A proline at the start of a helix marks this site on a helix-turn-helix transcriptional regulator from Alphaproteobacteria. Glycine, serine and glutamines follow it, and arginines flank the site.

Target sequence: MTTTPDTETTADLLRALGHATRLELVRALREGERSVGDIEAATGVSQPGLSQQLAVLRKADLVTTRREAKQVFYRLNTERFAALAKLCGELAAPGGEPPSPPGDLPGGSSAAVFARVG

Starting design, a 90-residue minibinder: PKNYESDANYKVVEDGRVISTVRIQFKIDKGRPVLILRVEEDSFTFYYRPETDTYVYVDDDKVFMINTVLENGDVIGIDNLGNIFIKTQQ

Structure prediction before any mutation:
């Protein structure tokens, strides 16, 4: 994390997100971790495609996993999403004006974005 | 082929791009050809159906994967999202 992500790494992250099915999976994880079965129930994405799409997100480090007995739970990698949100905020703020963040994510970013964009 | 065993990594190709790697094992289980797809901590067993020359996955009445297997298992087409699997050489 001490090295600046290069353009190609950022493009790979955006490619992983730039698919309708994967966006639905990410949205299903917005409120907390879910087992693979719960994701299937929430999104209607069937196996084995569901596990393949989750693997794409995990390889891009957009989700992380936790194993409990025979179940695997997926959750968003909030640090990675926070980094993407920062990039988007910088691109939306002409002239490099620093944002006025409340400090906490994810709840704090909405307040800062509201103040910045107006 | 249906009567051999192998265990190799495959590139998953979506819209002409490699998006991930999976492990696919061909084996004979109690005389029956099977294909085992291993993705992360999950595994899915496909059973060979001679009448269609396909491997089929069944999950409670749902979800079939029809595979097109070319020469020595080098390409396995079609999951339920239309992805293509290309064997990683060596």
């Amino acid at each position: 994390m001490t090295t600046t992500p290069d353009t190609e790494t950022t493009a790979d992250l955006l490619r992983a997100l730039g698919h309708a099915t994967r966006l639905e999976l990410v949205r299903a994880l917005r409120e907390g971790e879910r087992s693979v079965g719960d994701i299937e129930a929430a999104t209607g994405v069937s196996q084995p495609g569901l596990s393949q799409q989750l693997a794409v997100l995990r390889k891009a480090d957009l989700v992380t996993t936790r194993r409990e007995a025979k179940q695997v739970f997926y959750r968003l990698n909030t640090e990675r999403f926070a980094a993407l949100a920062k990039l988007c905020g910088e691109l939306a703020a002409p002239g490099g004006e620093p944002p006025s963040p409340p400090g906490d994510l994810p709840g704090g970013s909405s307040a800062a974005v509201f103040a910045r964009v107006g | 082929p249906k009567n051999y065993e192998s265990d190799a990594n495959y590139k998953v190709v979506e819209d002409g791009r490699v998006i991930s790697t999976v492990r696919i094992q061909f084996k004979i289980d109690k005389g029956r050809p099977v294909l085992i797809l291993r993705v992360e901590e999950d595994s899915f067993t496909f059973y060979y159906r001679p009448e269609t020359d396909t491997y089929v996955y069944v999950d409670d009445d749902k979800v079939f994967m029809i595979n097109t297997v070319l020469e020595n298992g080098d390409v396995i087409g079609i999951d339920n999202l239309g992805n293509i699997f290309i064997k990683t050489q060596q």

All structures and outcomes here are predicted by a model, not measured, and real binding may differ.

The proline is target P48, initially covered by binder L37, F44, F46 and V63. Binder E14, E40 and E41 form salt bridges with target R22, R58 and R67, respectively. All changes are in the binder, and each variant is built from and compared with the best design so far.

Applied to the starting design, V39D/L81T is predicted to strongly disfavor binding. Binder V39, on strand 3, rests against target S51 and Q52, and loop residue L81 against target G49 and Q53. The variant cannot be placed reliably on the target. Burying a charge at 39 or shrinking the nonpolar surface at 81 could be responsible, and neither change is kept.

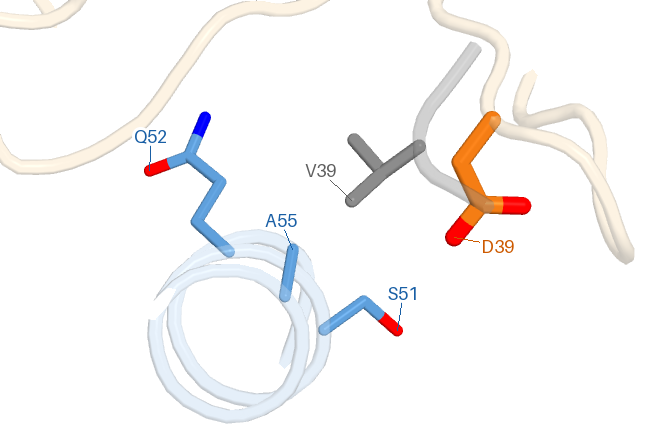
V39D near target S51, Q52 and A55, with the variant overlaid on the earlier pose, the old side chain gray, the new one orange and target residues blue. Throughout, dashed lines are the polar contacts of just the one model drawn; the text counts only contacts that most of the models share.

S6L/F64K probably makes a better binder in the model, and both changes carry forward. Loop position 6 has no lasting target contact before or after. On strand 6, F64 has none either, and K64 only grazes target Q47. Elsewhere, binder D42 settles against target S51 and binder M65 against target P48, so the benefit may be indirect.

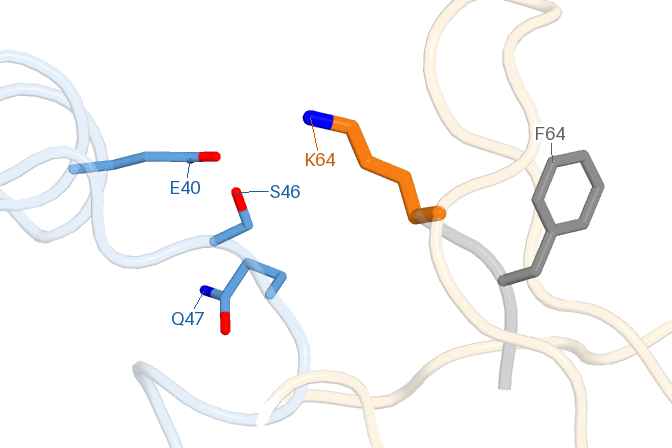
F64K beside target E40, S46 and Q47.

For F44K/N80L, the predicted binding is much weaker than in the best design so far. Binder F44, on strand 4, covers target Q47, P48 and S51, while loop residue N80 hydrogen-bonds to the target backbone at S46, Q47 and G49. No dependable complex emerges for the variant. Lysine lacks the flat ring that suits proline, and a leucine side chain cannot hydrogen-bond, so either loss could matter.

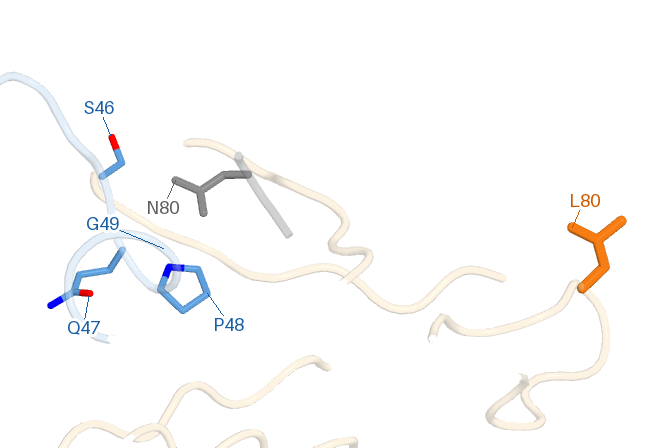
N80L with target S46, Q47, P48 and G49, the variant overlaid on the earlier pose.

Applied to the best design so far, D42L/F85I is expected to strongly disfavor binding. On strand 4, D42 hydrogen-bonds to target S51, whereas leucine meets target V36 instead. Position 85 has no consistent contact in either design. The binder shifts, gaining some contacts, but its E14 leaves target H19 and its M65 leaves target P48. The aspartate may help fix the binder's alignment.

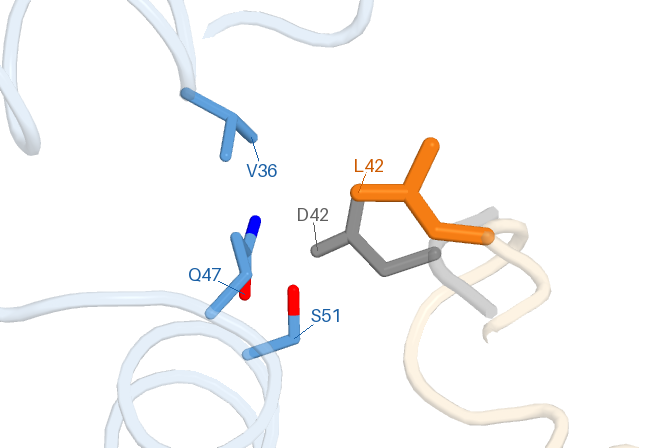
D42L with target V36, Q47 and S51, the old binder overlaid on the new pose.

D59S/K87Y is modelled as a much better binder and becomes the best design so far. Serine on strand 5 makes no lasting contact but removes a negative charge near target E40. On strand 8, tyrosine replaces an unengaged lysine, lying against target Q52 and hydrogen-bonding to it. Binder K64 also gains a hydrogen bond to target S46, although binder E14 loses target H19. Reduced repulsion and the new contacts could both contribute.

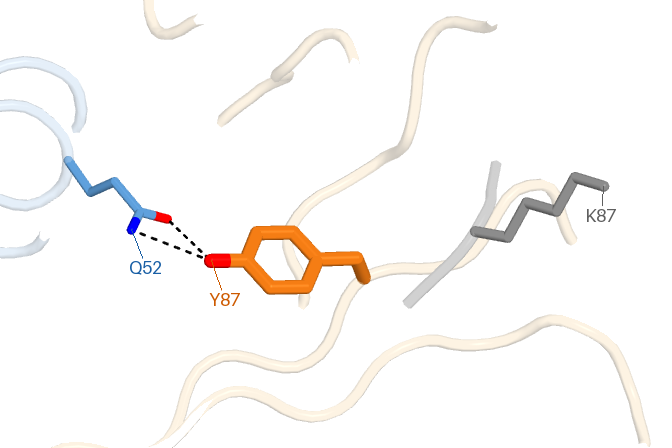
K87Y with target Q52, the old binder overlaid on the new pose.

For M65W/N80Q, computed binding is weakened. On strand 6, methionine touches target P48, and tryptophan extends that contact to target G49 and Q52. Position 80 only brushes target S46 with either amide, and binder L81 loses target V45. The larger ring covers more of the helix but may displace the nearby binder loop.

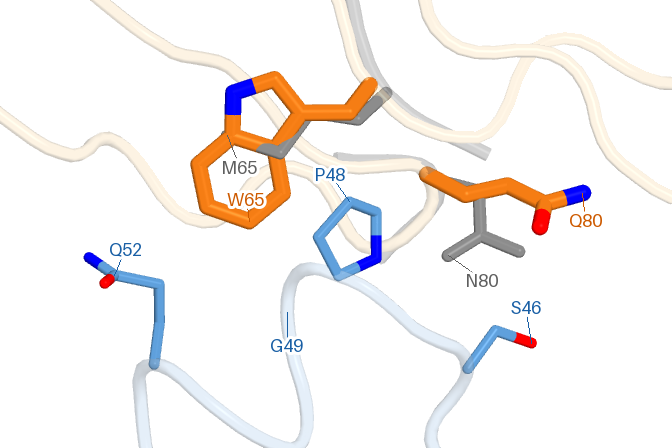
M65W/N80Q with target S46, P48, G49 and Q52.

Applied to the best design so far, R17A/E40R strongly disfavors binding in the prediction. Binder R17, on strand 2, lies against target R15 despite their like charges. Binder E40, in a loop, touches target A55 and pairs with target R58. The variant has no trustworthy placement. Reversing the charge facing R58 is a plausible cause, though alanine also removes most of the side chain at 17.

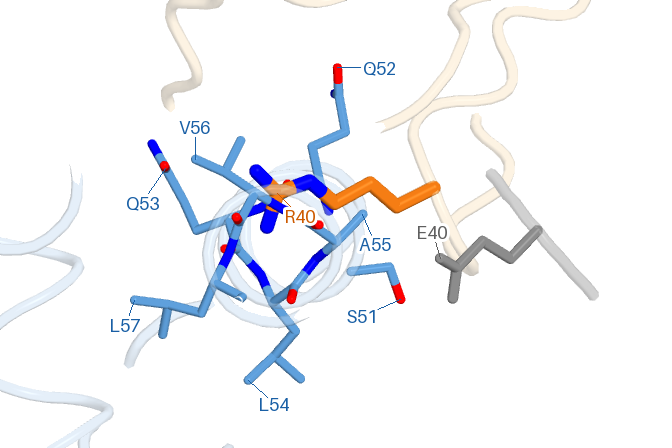
E40R with target S51 through L57, the variant overlaid on the earlier pose.

E14H/Y87A is predicted to be a much worse binder. Before the changes, E14 on strand 1 forms a salt bridge with target R22, and binder Y87 holds target Q52. Afterwards, the model cannot settle on a bound arrangement. A mostly neutral histidine is a poor partner for arginine, and alanine has neither ring nor hydroxyl, so both interactions are probably compromised.

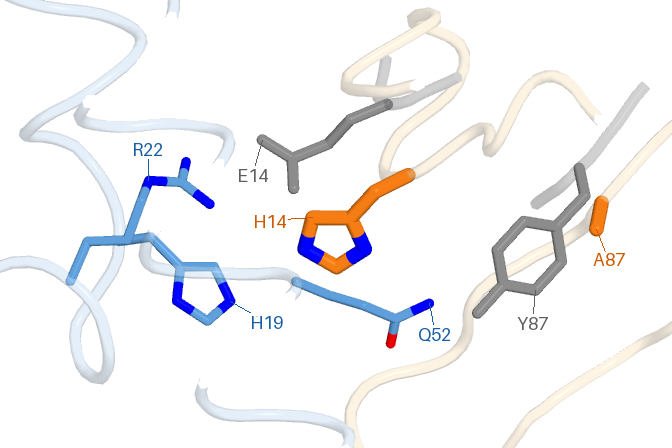
E14H/Y87A with target H19, R22 and Q52.

For L37Y/N83I, expected binding is greatly weakened. On strand 3, L37 only skims target P48 and Q52, whereas tyrosine leans on the proline and hydrogen-bonds to the glutamine. Binder Y87, however, loses that same glutamine, suggesting competition between the tyrosines. On strand 8, isoleucine trades a hydrogen bond to target T21 for contact with target H19, and binder K64 also loses its bond to target S46. A new hydrogen bond may not repay those lost around it.

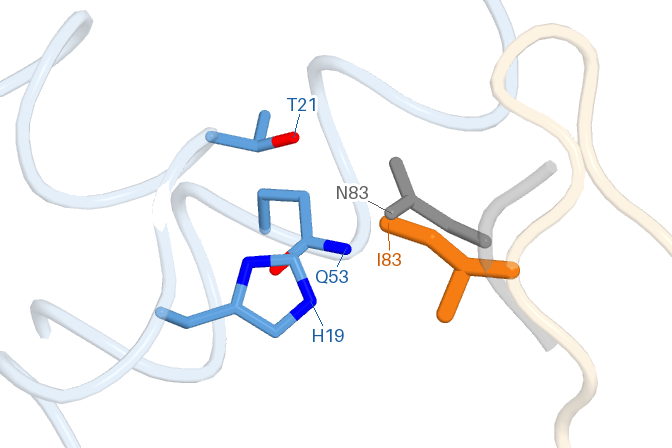
N83I with target H19, T21 and Q53.

Applied to the best design so far, E41D/F44V is computed to strongly disfavor binding. The shorter acid at loop position 41 keeps its salt bridge to target R67. Valine at 44 retains target P48 but loses target Q47 and S51, and binder E40 no longer lies against target R58. The reach of the phenylalanine ring may matter, although this pair does not isolate it.

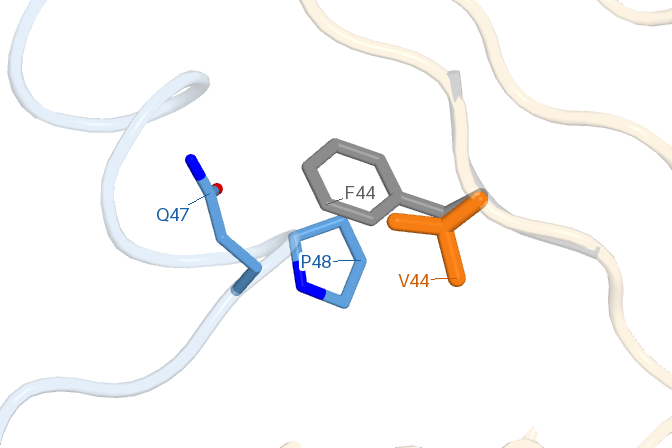
F44V with target Q47 and P48, the old binder overlaid on the new pose.

R17E/D79E comes out of the model as a much worse binder. Glutamate at 17 could in principle attract target R15, yet it hardly reaches the side chain that arginine lay against. On strand 7, position 79 loses its faint contact with target G49. Binder K64, M65 and L81 also lose close contact with target S46, P48 and V45, respectively. The local contacts do not explain this wider loosening.

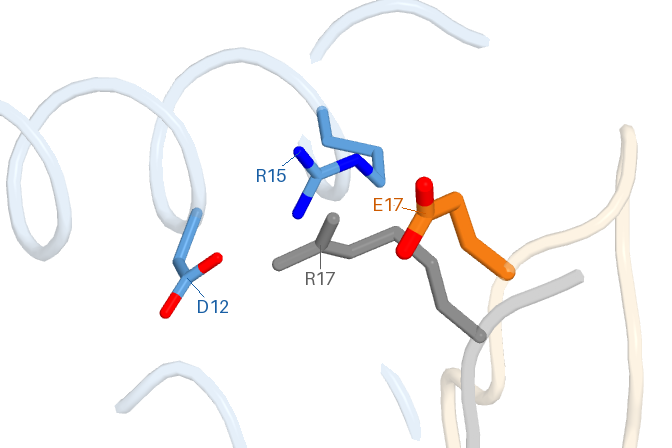
R17E with target D12 and R15.

For I19V/N83D, predicted binding is improved, and both changes carry forward. Valine on strand 2 keeps the contact with target V56, while neighboring binder S20 now meets target A55 and V56. Aspartate at 83 keeps the hydrogen bond to target T21 and adds one to target Q53, and binder E40 gains one to target Y74. The smaller valine may let the strand approach, while a carboxylate suits the hydroxyl and amide donors.

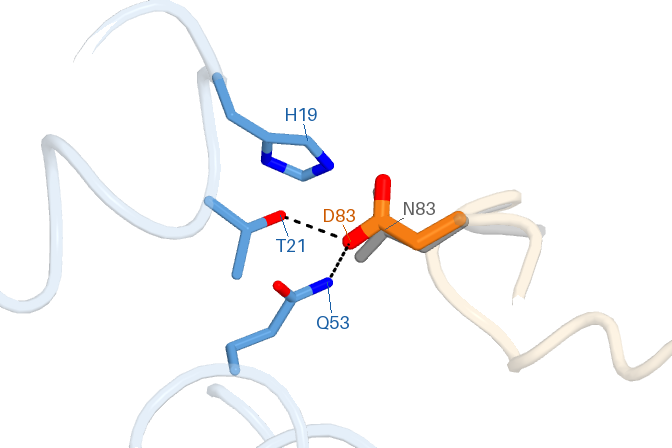
N83D with target H19, T21 and Q53.

Applied to the best design so far, F44S/F85N is predicted to disfavor binding. Serine at 44 keeps only target P48, as valine did. On strand 8, F85 by now lies across target Q52 and Q53, which asparagine scarcely reaches. The recently gained hydrogen bonds to target Q53 and Y74 disappear. Small polar side chains seem to cover this surface less well than rings, even though much of it is polar.

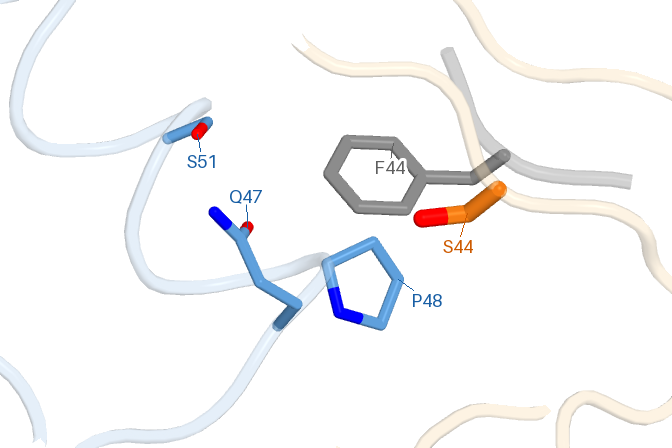
F44S with target Q47, P48 and S51.

Y57R/F85H is expected to be a much worse binder. On strand 5, Y57 sits against target P48, while arginine only grazes target Q47 and P48. Histidine at 85 keeps target Q52 but loses Q53. The binder moves, and its hydrogen bonds to target S46 and Y74 break. A flexible, charged side chain may fit the proline poorly, and the smaller ring at 85 may add to the cost.

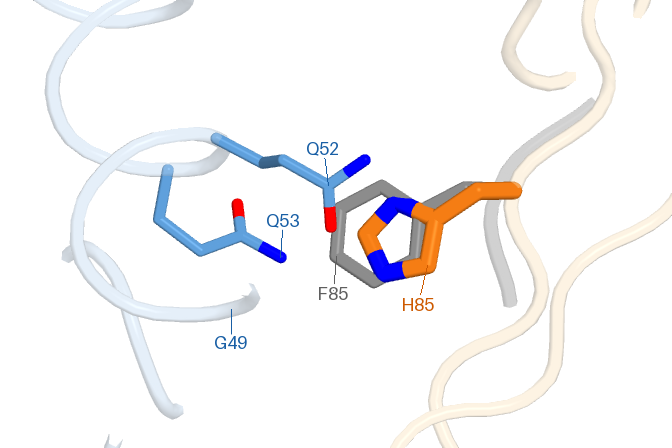
F85H with target G49, Q52 and Q53.

For D83N/Y87S, modelled binding is greatly weakened. Binder D83 hydrogen-bonds to target T21 and Q53, and binder Y87 to target Q52, but the variant's position on the target is uncertain. Earlier designs formed a complex with asparagine at 83, which casts suspicion on the short serine at 87, though that change is not tested alone.

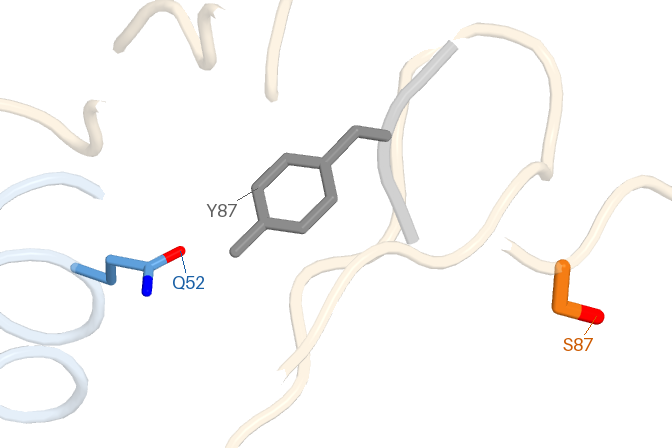
Y87S with target Q52, the variant overlaid on the earlier pose.

Applied to the best design so far, F46I/Y57L is expected to strongly disfavor binding. Binder F46 and Y57, on strands 4 and 5, both press against target P48. With branched aliphatic replacements, no convincing complex is found. Proline often sits well against aromatic faces, so hydrophobicity alone may be insufficient here.

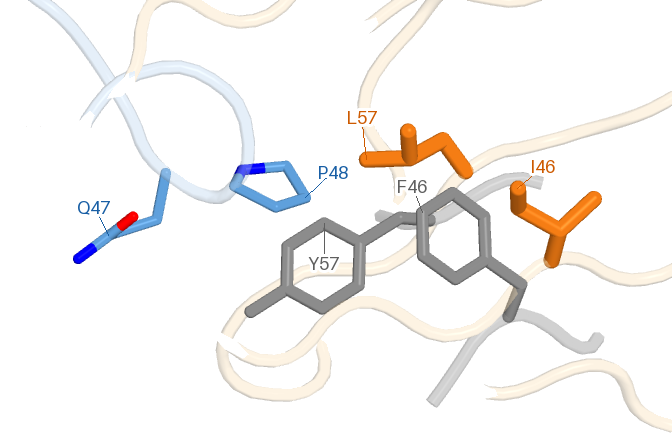
F46I/Y57L with target Q47 and P48, the variant overlaid on the earlier pose.

L81G/Y87K is computed to be a much worse binder. Glycine gives up the leucine's contact with target V45, and lysine neither covers nor hydrogen-bonds to target Q52 as tyrosine did. Binder L37 moves from target Q52 to P48, while binder M65 loses the proline. Lost contacts and a more flexible loop could both play a part.

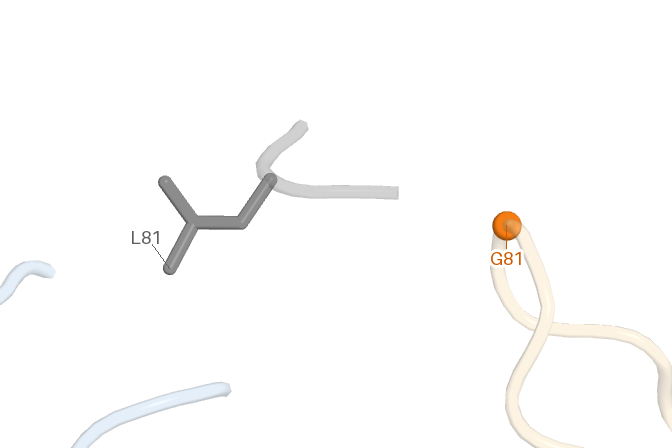
L81G, with the old binder overlaid on the new pose and no target residue near enough to draw.

The best design overall carries S6L/I19V/D59S/F64K/N83D/K87Y. It is predicted to bind far better than the start, and its interface is modelled with confidence.

Final sequence: PKNYELDANYKVVEDGRVVSTVRIQFKIDKGRPVLILRVEEDSFTFYYRPETDTYVYVSDDKVKMINTVLENGDVIGIDNLGDIFIYTQQ

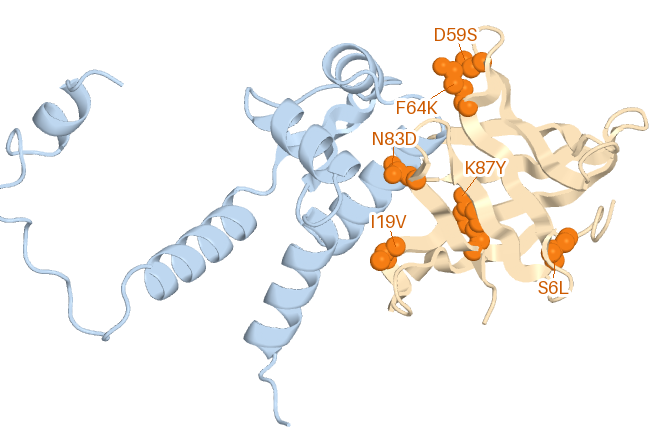
The final complex, with the target pale blue, the binder pale orange and side chains that differ from the start as orange spheres.

The predictions favor an aromatic enclosure for target P48, built from binder F44, F46 and Y57, with methionine at 65. Along the same helix, they favor nonpolar binder residues at 37 and 39, phenylalanine at 85 over target Q52 and Q53, and tyrosine at 87 to both cover and hydrogen-bond to Q52. Binder V19 and L81 supply aliphatic contacts to target V56 and V45.

Around this core, the favored design hydrogen-bonds through D42 to target S51, K64 to target S46, and D83 to target T21 and Q53. Acids at binder 14, 40 and 41 meet target R22, R58 and R67, while a neutral residue at 59 avoids repelling target E40.

Since every variant pairs two changes, these preferences at single positions remain inferences. The predictions argue against replacing the interface rings with small, aliphatic or charged side chains, putting charge at 39, adding bulk at 37 or 65, or removing the paired acids. They also give no support to swapping binder R17 for an acid merely because it faces a target arginine.